A single lysine stands out at this site on the target, a monooxygenase from Actinomycetes: it projects from a helix and meets two acidic side chains of the starting design, a 68-residue minibinder. All structures and effects on binding described here are computed predictions, not measurements.

Target sequence: MAEPETFRAVLHMEITPGTGQEFEETWRDIARTISEQPANLGQWLLRESGSEGSYYVMTDWADEASFREFELSAPHVENRKRLGRYRRAGSMATMRLIGRAGLEAA

Starting binder: QNIPIPNSPEYFRELEEADDRVLDLDRQIQALKKAGKSSSDPELKRLEAELQAHIDTNPFFSHPELAF

Here is the predicted structure of the unmutated complex.
């Protein structure tokens, strides 16, 4: 296993009731700009099953340094402020993808 | 270093203040670059150092998991 381990950030967000569509549209706009980063490997927005207003935002990066550089950049600080309009609570965890199965079966 | 309880009103207010300082410093930096200042310009160097110091010392940015 000599390949670089993907760096993953997972953000949990509880958003203001009734603003889900606006939040989702805002995320989509932001995702477009994040996709322009060469080190970004993917982005996902997930609704938590059975919990209205609870979302997870996942991003994958080539390495931690690239994520940290982007996260602290002024464009992304602006992104965080835009999403914060809807956010009532949240948390974030960072991690490394150390195993994956089933990719070729898709 | 005195981060309010996560998700409290104070937490979000102080995070917004920390973010606003980043954007204010960045705006000043971009204005100098648009005016043609080079990377060796003393004022540009001072602003970039101030921005880096803010990022390096503010708890919200020193611990990425705290700035969401």

That lysine is K81. The binder's first helix pairs E16 and D20 with it, pairs D19 with target R80, and rests L23 against target A74, V77 and K81. Binder loops reach the neighboring strands, where N7 meets target A89 and G90, and the terminal F68 meets target L11, G90 and S91. Each mutant carries substitutions in the binder and is compared with the reference, the best design up to that point.

## Mutant 1: E65L+F68V

Should E65L+F68V be adopted, the target is predicted to be held far more weakly. In the reference, E65 lies against target M92 and A93 and hydrogen-bonds to T94, while F68 sits on the strands. Leucine cannot form that side-chain bond and valine is much smaller than phenylalanine, but the mutant has no reliable bound structure and the two effects cannot be separated. The starting design remains the reference.

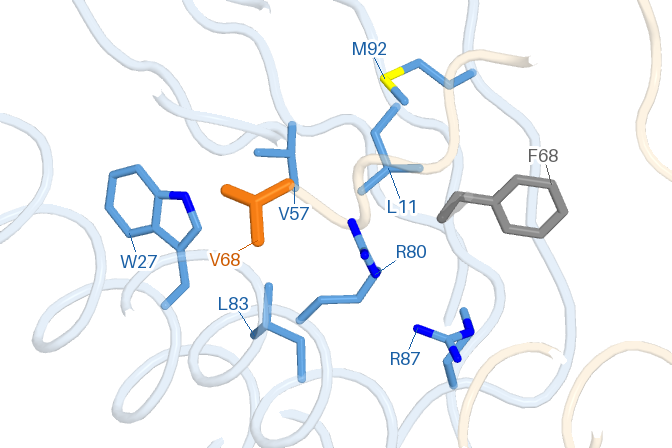
F68V overlaid on the reference pose, with the old side chain gray, the new one orange, and target residues including L11, R87 and M92 blue. The close-ups each come from a single predicted structure, whose polar contacts are dashed; the description keeps to bonds found in a majority of the models.

## Mutant 2: P6L

P6L probably improves binding, according to the prediction. Proline in this early loop makes no lasting contact, whereas leucine reaches target S91. Elsewhere, binder V22 gains contact with target A74, and binder F12 leaves target R87. The benefit may come from the added packing or from freeing the backbone of proline's ring. P6L is carried forward.

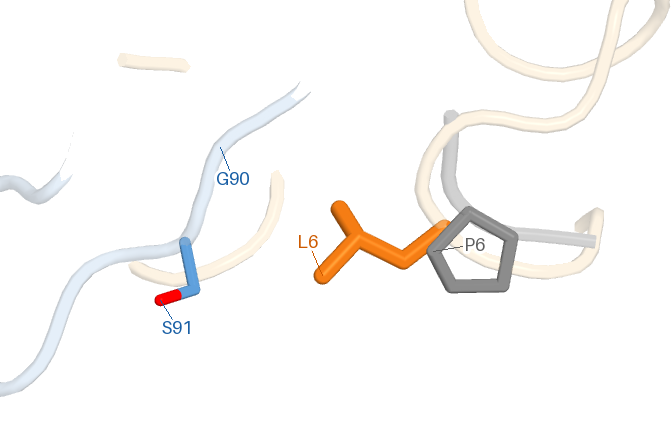
P6L beside target G90 and S91.

## Mutant 3: D26L

D26L is evaluated for its effect on binding, and the computed call is strongly unfavorable. Both aspartate and leucine touch target A74 from the first helix, so the added hydrophobic surface finds no new partner. Binder V22 loses A74 and binder F61 loses a backbone hydrogen bond to target R68, although binder A67 gains one to target R80. Leucine may shift how the helix sits. D26 stays.

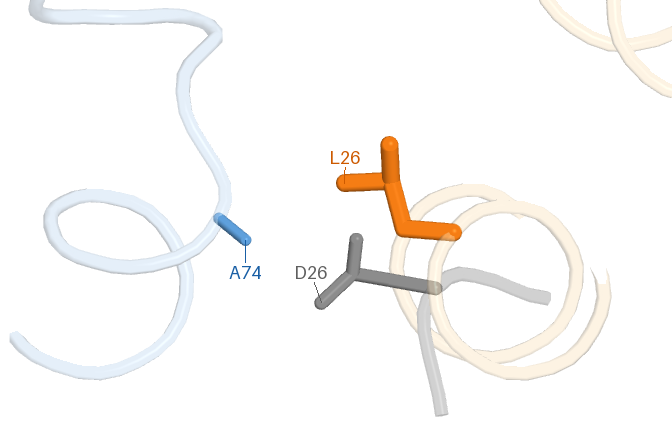
D26L next to target A74.

## Mutant 4: F61D

Given F61D, binding is expected to be greatly diminished. F61, in the binder's closing loop, lays its ring against target L72 and bonds through its backbone to R68. With aspartate, the binder cannot be placed with confidence. A small charged group is presumably a poor replacement for a ring covering a leucine, and the reference keeps F61.

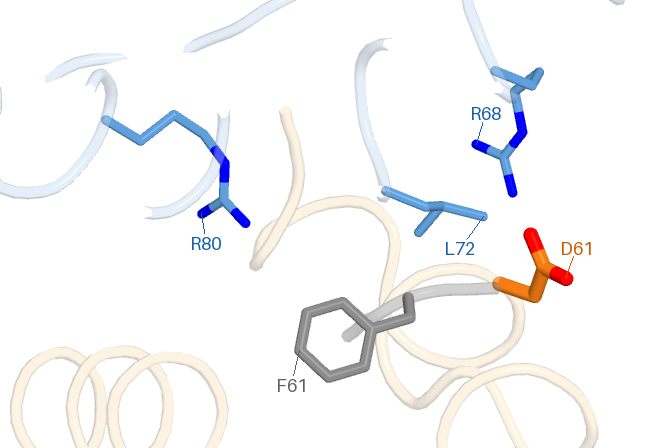
F61D overlaid on the reference pose, with target R68, L72 and R80.

## Mutant 5: F68V

F68V sharply weakens predicted binding. In the current reference, F68 nestles among target L11, R87, G90, S91 and M92, with a backbone hydrogen bond to R87. Valine yields no dependable complex, probably because it is too short to span these residues. This substitution alone is thus enough for a large loss, though that does not clear E65L in mutant 1. F68 stays.

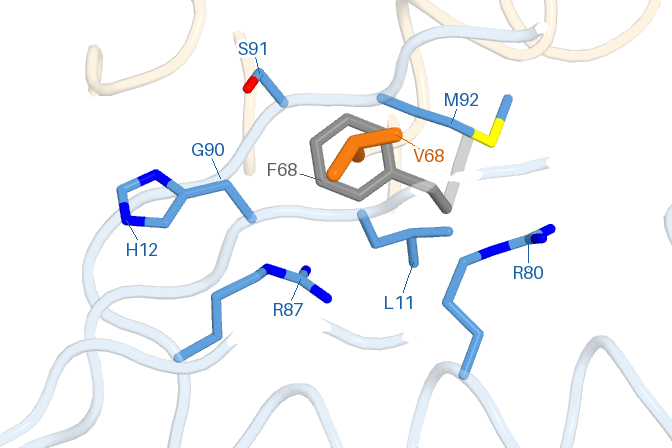
F68V among target L11, R87, G90, S91 and M92.

## Mutant 6: E65L+F68Y

Upon E65L+F68Y, the complex is predicted to form far less readily. E65 only grazes target M92 in the reference, while F68 is extensively packed, and the mutant's placement is too uncertain to assign contacts. Tyrosine keeps the ring but adds a hydroxyl that may not fit near target L11. E65L could also be responsible, and neither substitution is kept.

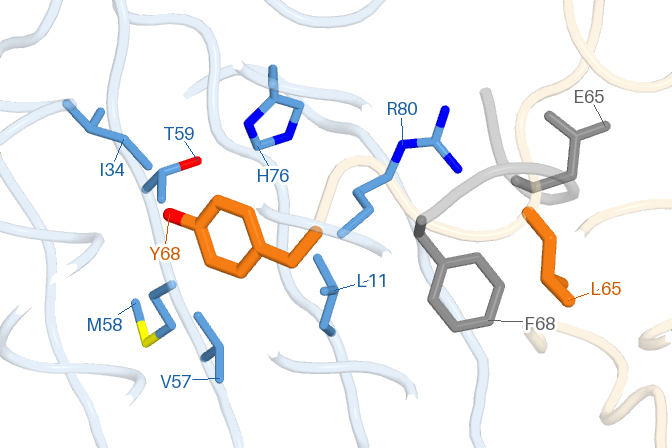
E65L+F68Y overlaid on the reference pose, with target residues including L11, V57, T59 and H76.

## Mutant 7: D26I

Should D26I be adopted, the modelled hold on the target will be weaker. Isoleucine touches target A74 as aspartate does, but the same contacts disappear as with leucine: binder V22 on A74, and the bond from binder F61's backbone to target R68. The penalty is smaller than for D26L, yet both results suggest that a branched hydrophobic side chain suits this spot less well than aspartate. The reference stands.

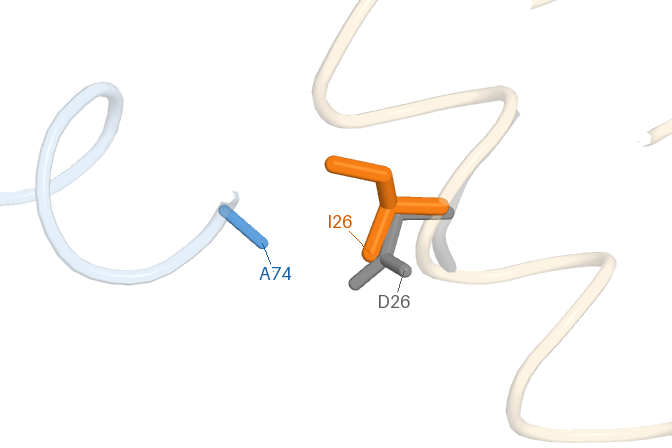
D26I next to target A74.

## Mutant 8: F61E+A67W

F61E+A67W probably impairs binding, and the predicted loss is large. Glutamate puts a charge where F61 covers target L72, and tryptophan adds bulk where A67 just brushes target E71 and R80. No trustworthy arrangement emerges. The result is consistent with F61D, but crowding by tryptophan may contribute too. Both are dropped.

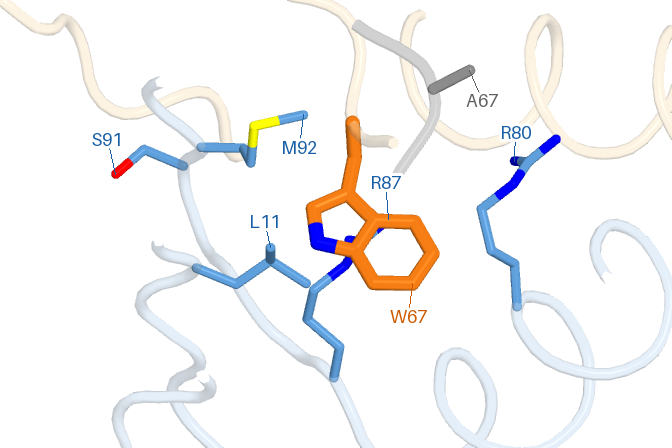
A67W overlaid on the reference pose, near target L11, R80, R87, S91 and M92.

## Mutant 9: F12L+F68A

When F12L+F68A is assessed for binding, the prediction is strongly unfavorable. The pair removes one ring from target R88 and another from the patch around target L11 and M92, leaving the binding mode unresolved. Since valine at position 68 already does badly, the still smaller alanine is a plausible cause. The effect of F12L alone is unknown, and both phenylalanines stay.

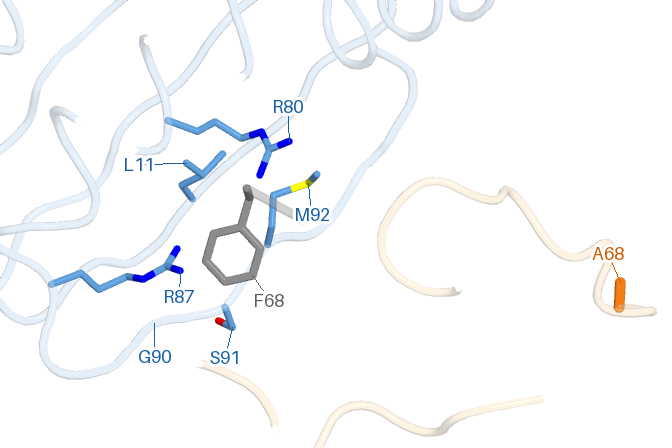
F68A overlaid on the reference pose, with target residues including L11, R87 and M92.

## Mutant 10: E16D+V22F

Given E16D+V22F, improved binding is expected. The shorter D16 preserves the salt bridge to target K81. V22 touches target A74 and V77, and phenylalanine keeps both while extending to S73. Binder L15 and the backbone of A67 also engage target R80, while binder L6 leaves target S91 and F61 loses its backbone bond to target R68.

Broader coverage of the target helix by the ring is a reasonable explanation, though neither substitution is tested alone. The F61 backbone bond appears dispensable, so its loss is unlikely to explain the D26 results by itself. Both substitutions join P6L in the reference.

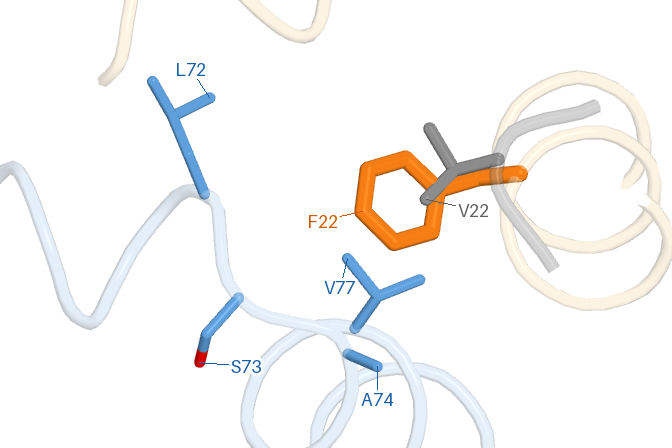
V22F with target L72, S73, A74 and V77.

## Mutant 11: N7F+F22I

N7F+F22I greatly weakens modelled binding. N7 rests on target A89 and hydrogen-bonds to the backbone of G90, which a phenylalanine side chain cannot do. Isoleucine removes the ring lying across target S73, A74 and V77. Either change could matter, and without a credible docked structure the blame cannot be divided. The reference is unchanged.

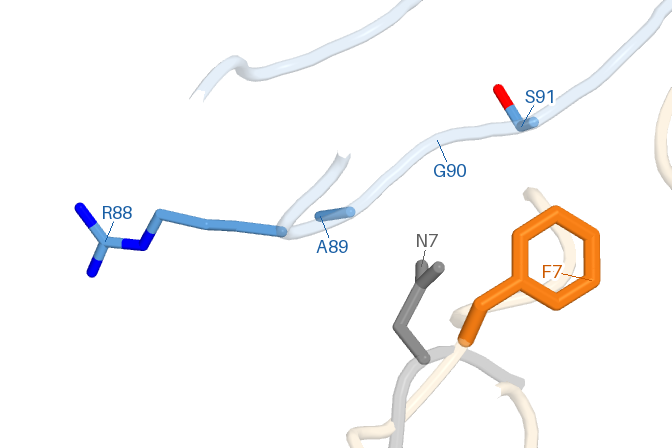
N7F overlaid on the reference pose, along target R88, A89, G90 and S91.

## Mutant 12: E65D

Upon E65D, the complex is expected to form more readily. Where glutamate merely skims target M92, aspartate packs against it and forms a salt bridge with target R68. The shorter side chain seems to position its charge well enough to offset the nearby negative charge of target E71. Binder P64 loses contact with R68, and A67 loses its backbone bond to target R80. E65D enters the reference.

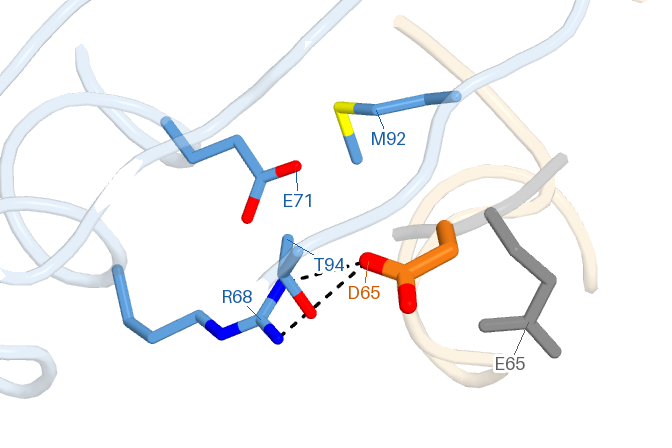
E65D with target R68, E71, M92 and T94.

## Mutant 13: I55K

Should I55K be adopted, a weaker grip on the target is predicted. I55, on the second helix, lightly touches target L72, and lysine finds no stable partner. Distant contacts also shift: binder I3, L6 and F12 pick up target M92, G90 and A89, respectively, while N7 loses its bond to G90, D65 leaves M92 and F68 leaves R87. A charge beside L72 may disturb the binder's overall seating. I55 stays.

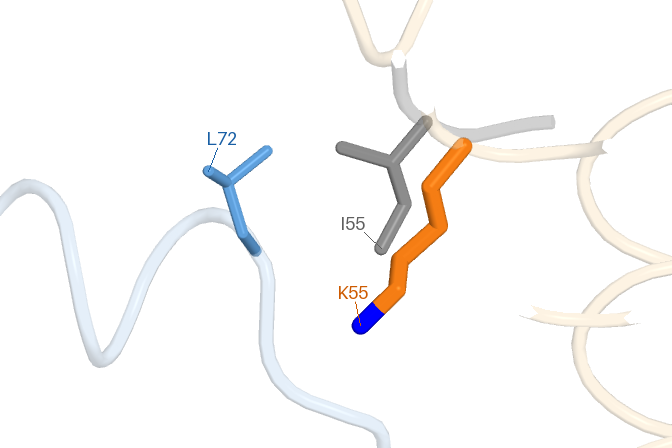
I55K near target L72.

## Mutant 14: Q28R+K45R

Q28R+K45R probably impairs binding, as computed. Position 28 lies on the binder's first helix and position 45 on its second, and neither makes sustained contact with the target before or after. The contacts do not explain the loss, and the pair is not retained.

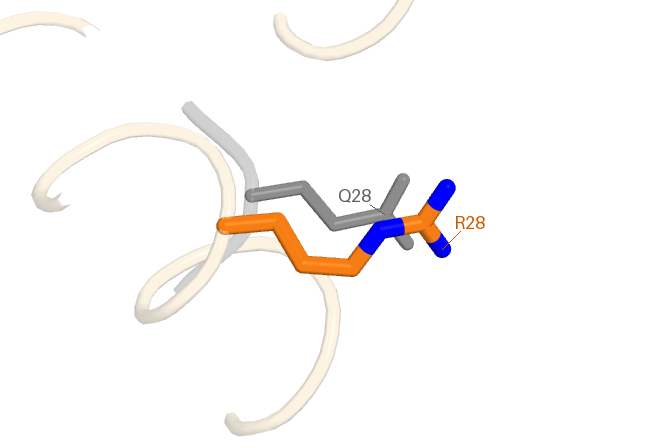
Q28R, with no target residue close enough to be drawn.

## Mutant 15: S40D+I55K

S40D+I55K is evaluated for binding, and the predicted verdict is strongly unfavorable. Loop position 40 has no consistent target contact as serine or aspartate, and lysine again gives up the light touch on target L72. Binder F12 gains target A89, and D65 is no longer close to target E71, neither of which accounts for so large a drop. I55K likely contributes, given its effect alone. The reference stands.

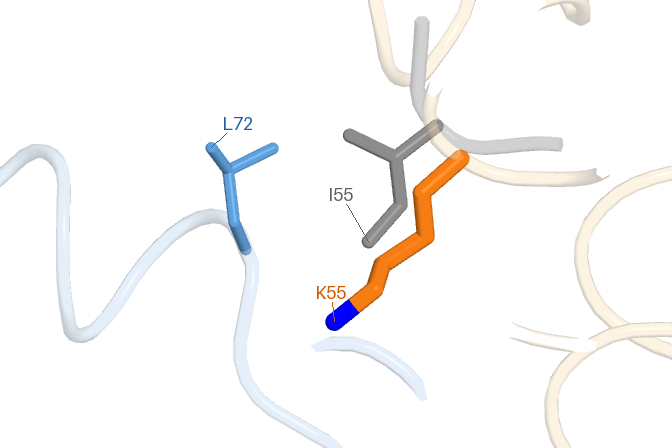
I55K, from S40D+I55K, near target L72.

## Mutant 16: S39A+I55K

Given S39A+I55K, much diminished binding is expected. Neither serine nor alanine at loop position 39 steadily engages the target, and K55 again lacks isoleucine's contact with target L72. Binder F12 gains target A89, while N7 loses its hydrogen bond to target G90. Removing the serine may alter the loop between the helices and add to the cost of I55K, but S39A is not tested alone. Neither is kept.

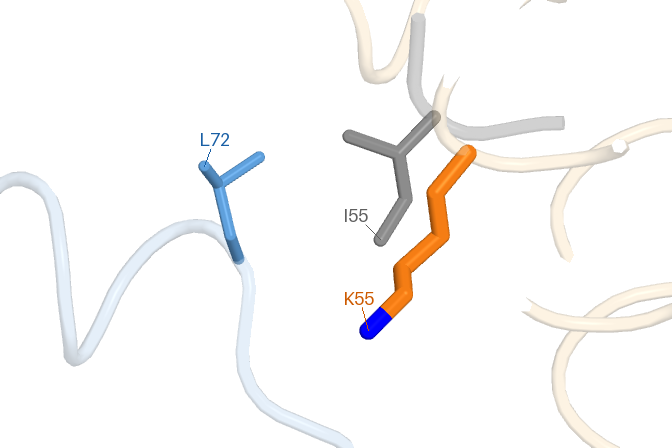
I55K, from S39A+I55K, near target L72.

## The resulting design and what the target favors

The best design is mutant 12, which carries P6L+E16D+V22F+E65D. It is predicted to bind far better than the starting design, and its interface is modelled with confidence.

Final binder: QNIPILNSPEYFRELDEADDRFLDLDRQIQALKKAGKSSSDPELKRLEAELQAHIDTNPFFSHPDLAF

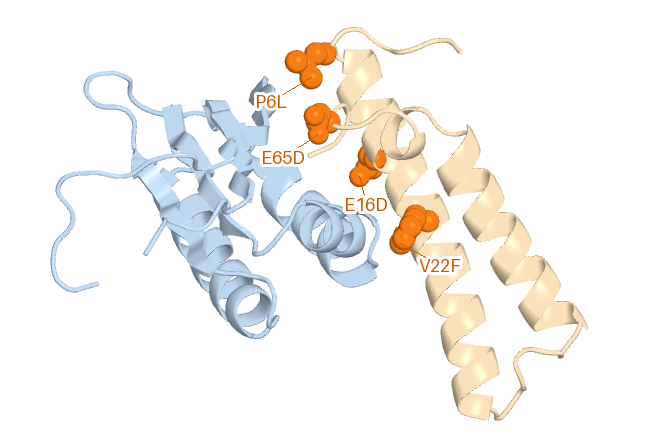
The whole final complex, with the target pale blue, the binder pale orange, and side chains that differ from the start as orange spheres.

Along the target's helical face, the predictions favor acidic side chains beside a hydrophobic patch. Binder D16 and D20 pair with target K81, and D19 pairs with target R80, against which L15 also packs. Binder F22 and L23 cover target A74 and V77. The support for D16 and F22 is joint, and that for L15, D19, D20 and L23 rests on contacts alone.

In the binder's closing loop, they favor phenylalanine at 61 against target L72 and V77, aspartate at 65 between target R68 and M92, and phenylalanine at 68 on the patch around target L11. Near the other end, binder N7 bonds to the backbone of target G90, and F12 rests on target R88. Leucine is preferred to proline at 6, although its contact with target S91 does not persist.

The predictions argue against an acid at 61, a small side chain at 68, leucine or isoleucine at 26, and lysine at 55. Leucine at 65, tyrosine at 68, tryptophan at 67 and phenylalanine at 7 are suspect, but appear only in pairs. Even positions with no steady target contact, such as 28 and 45, should not be assumed free to change.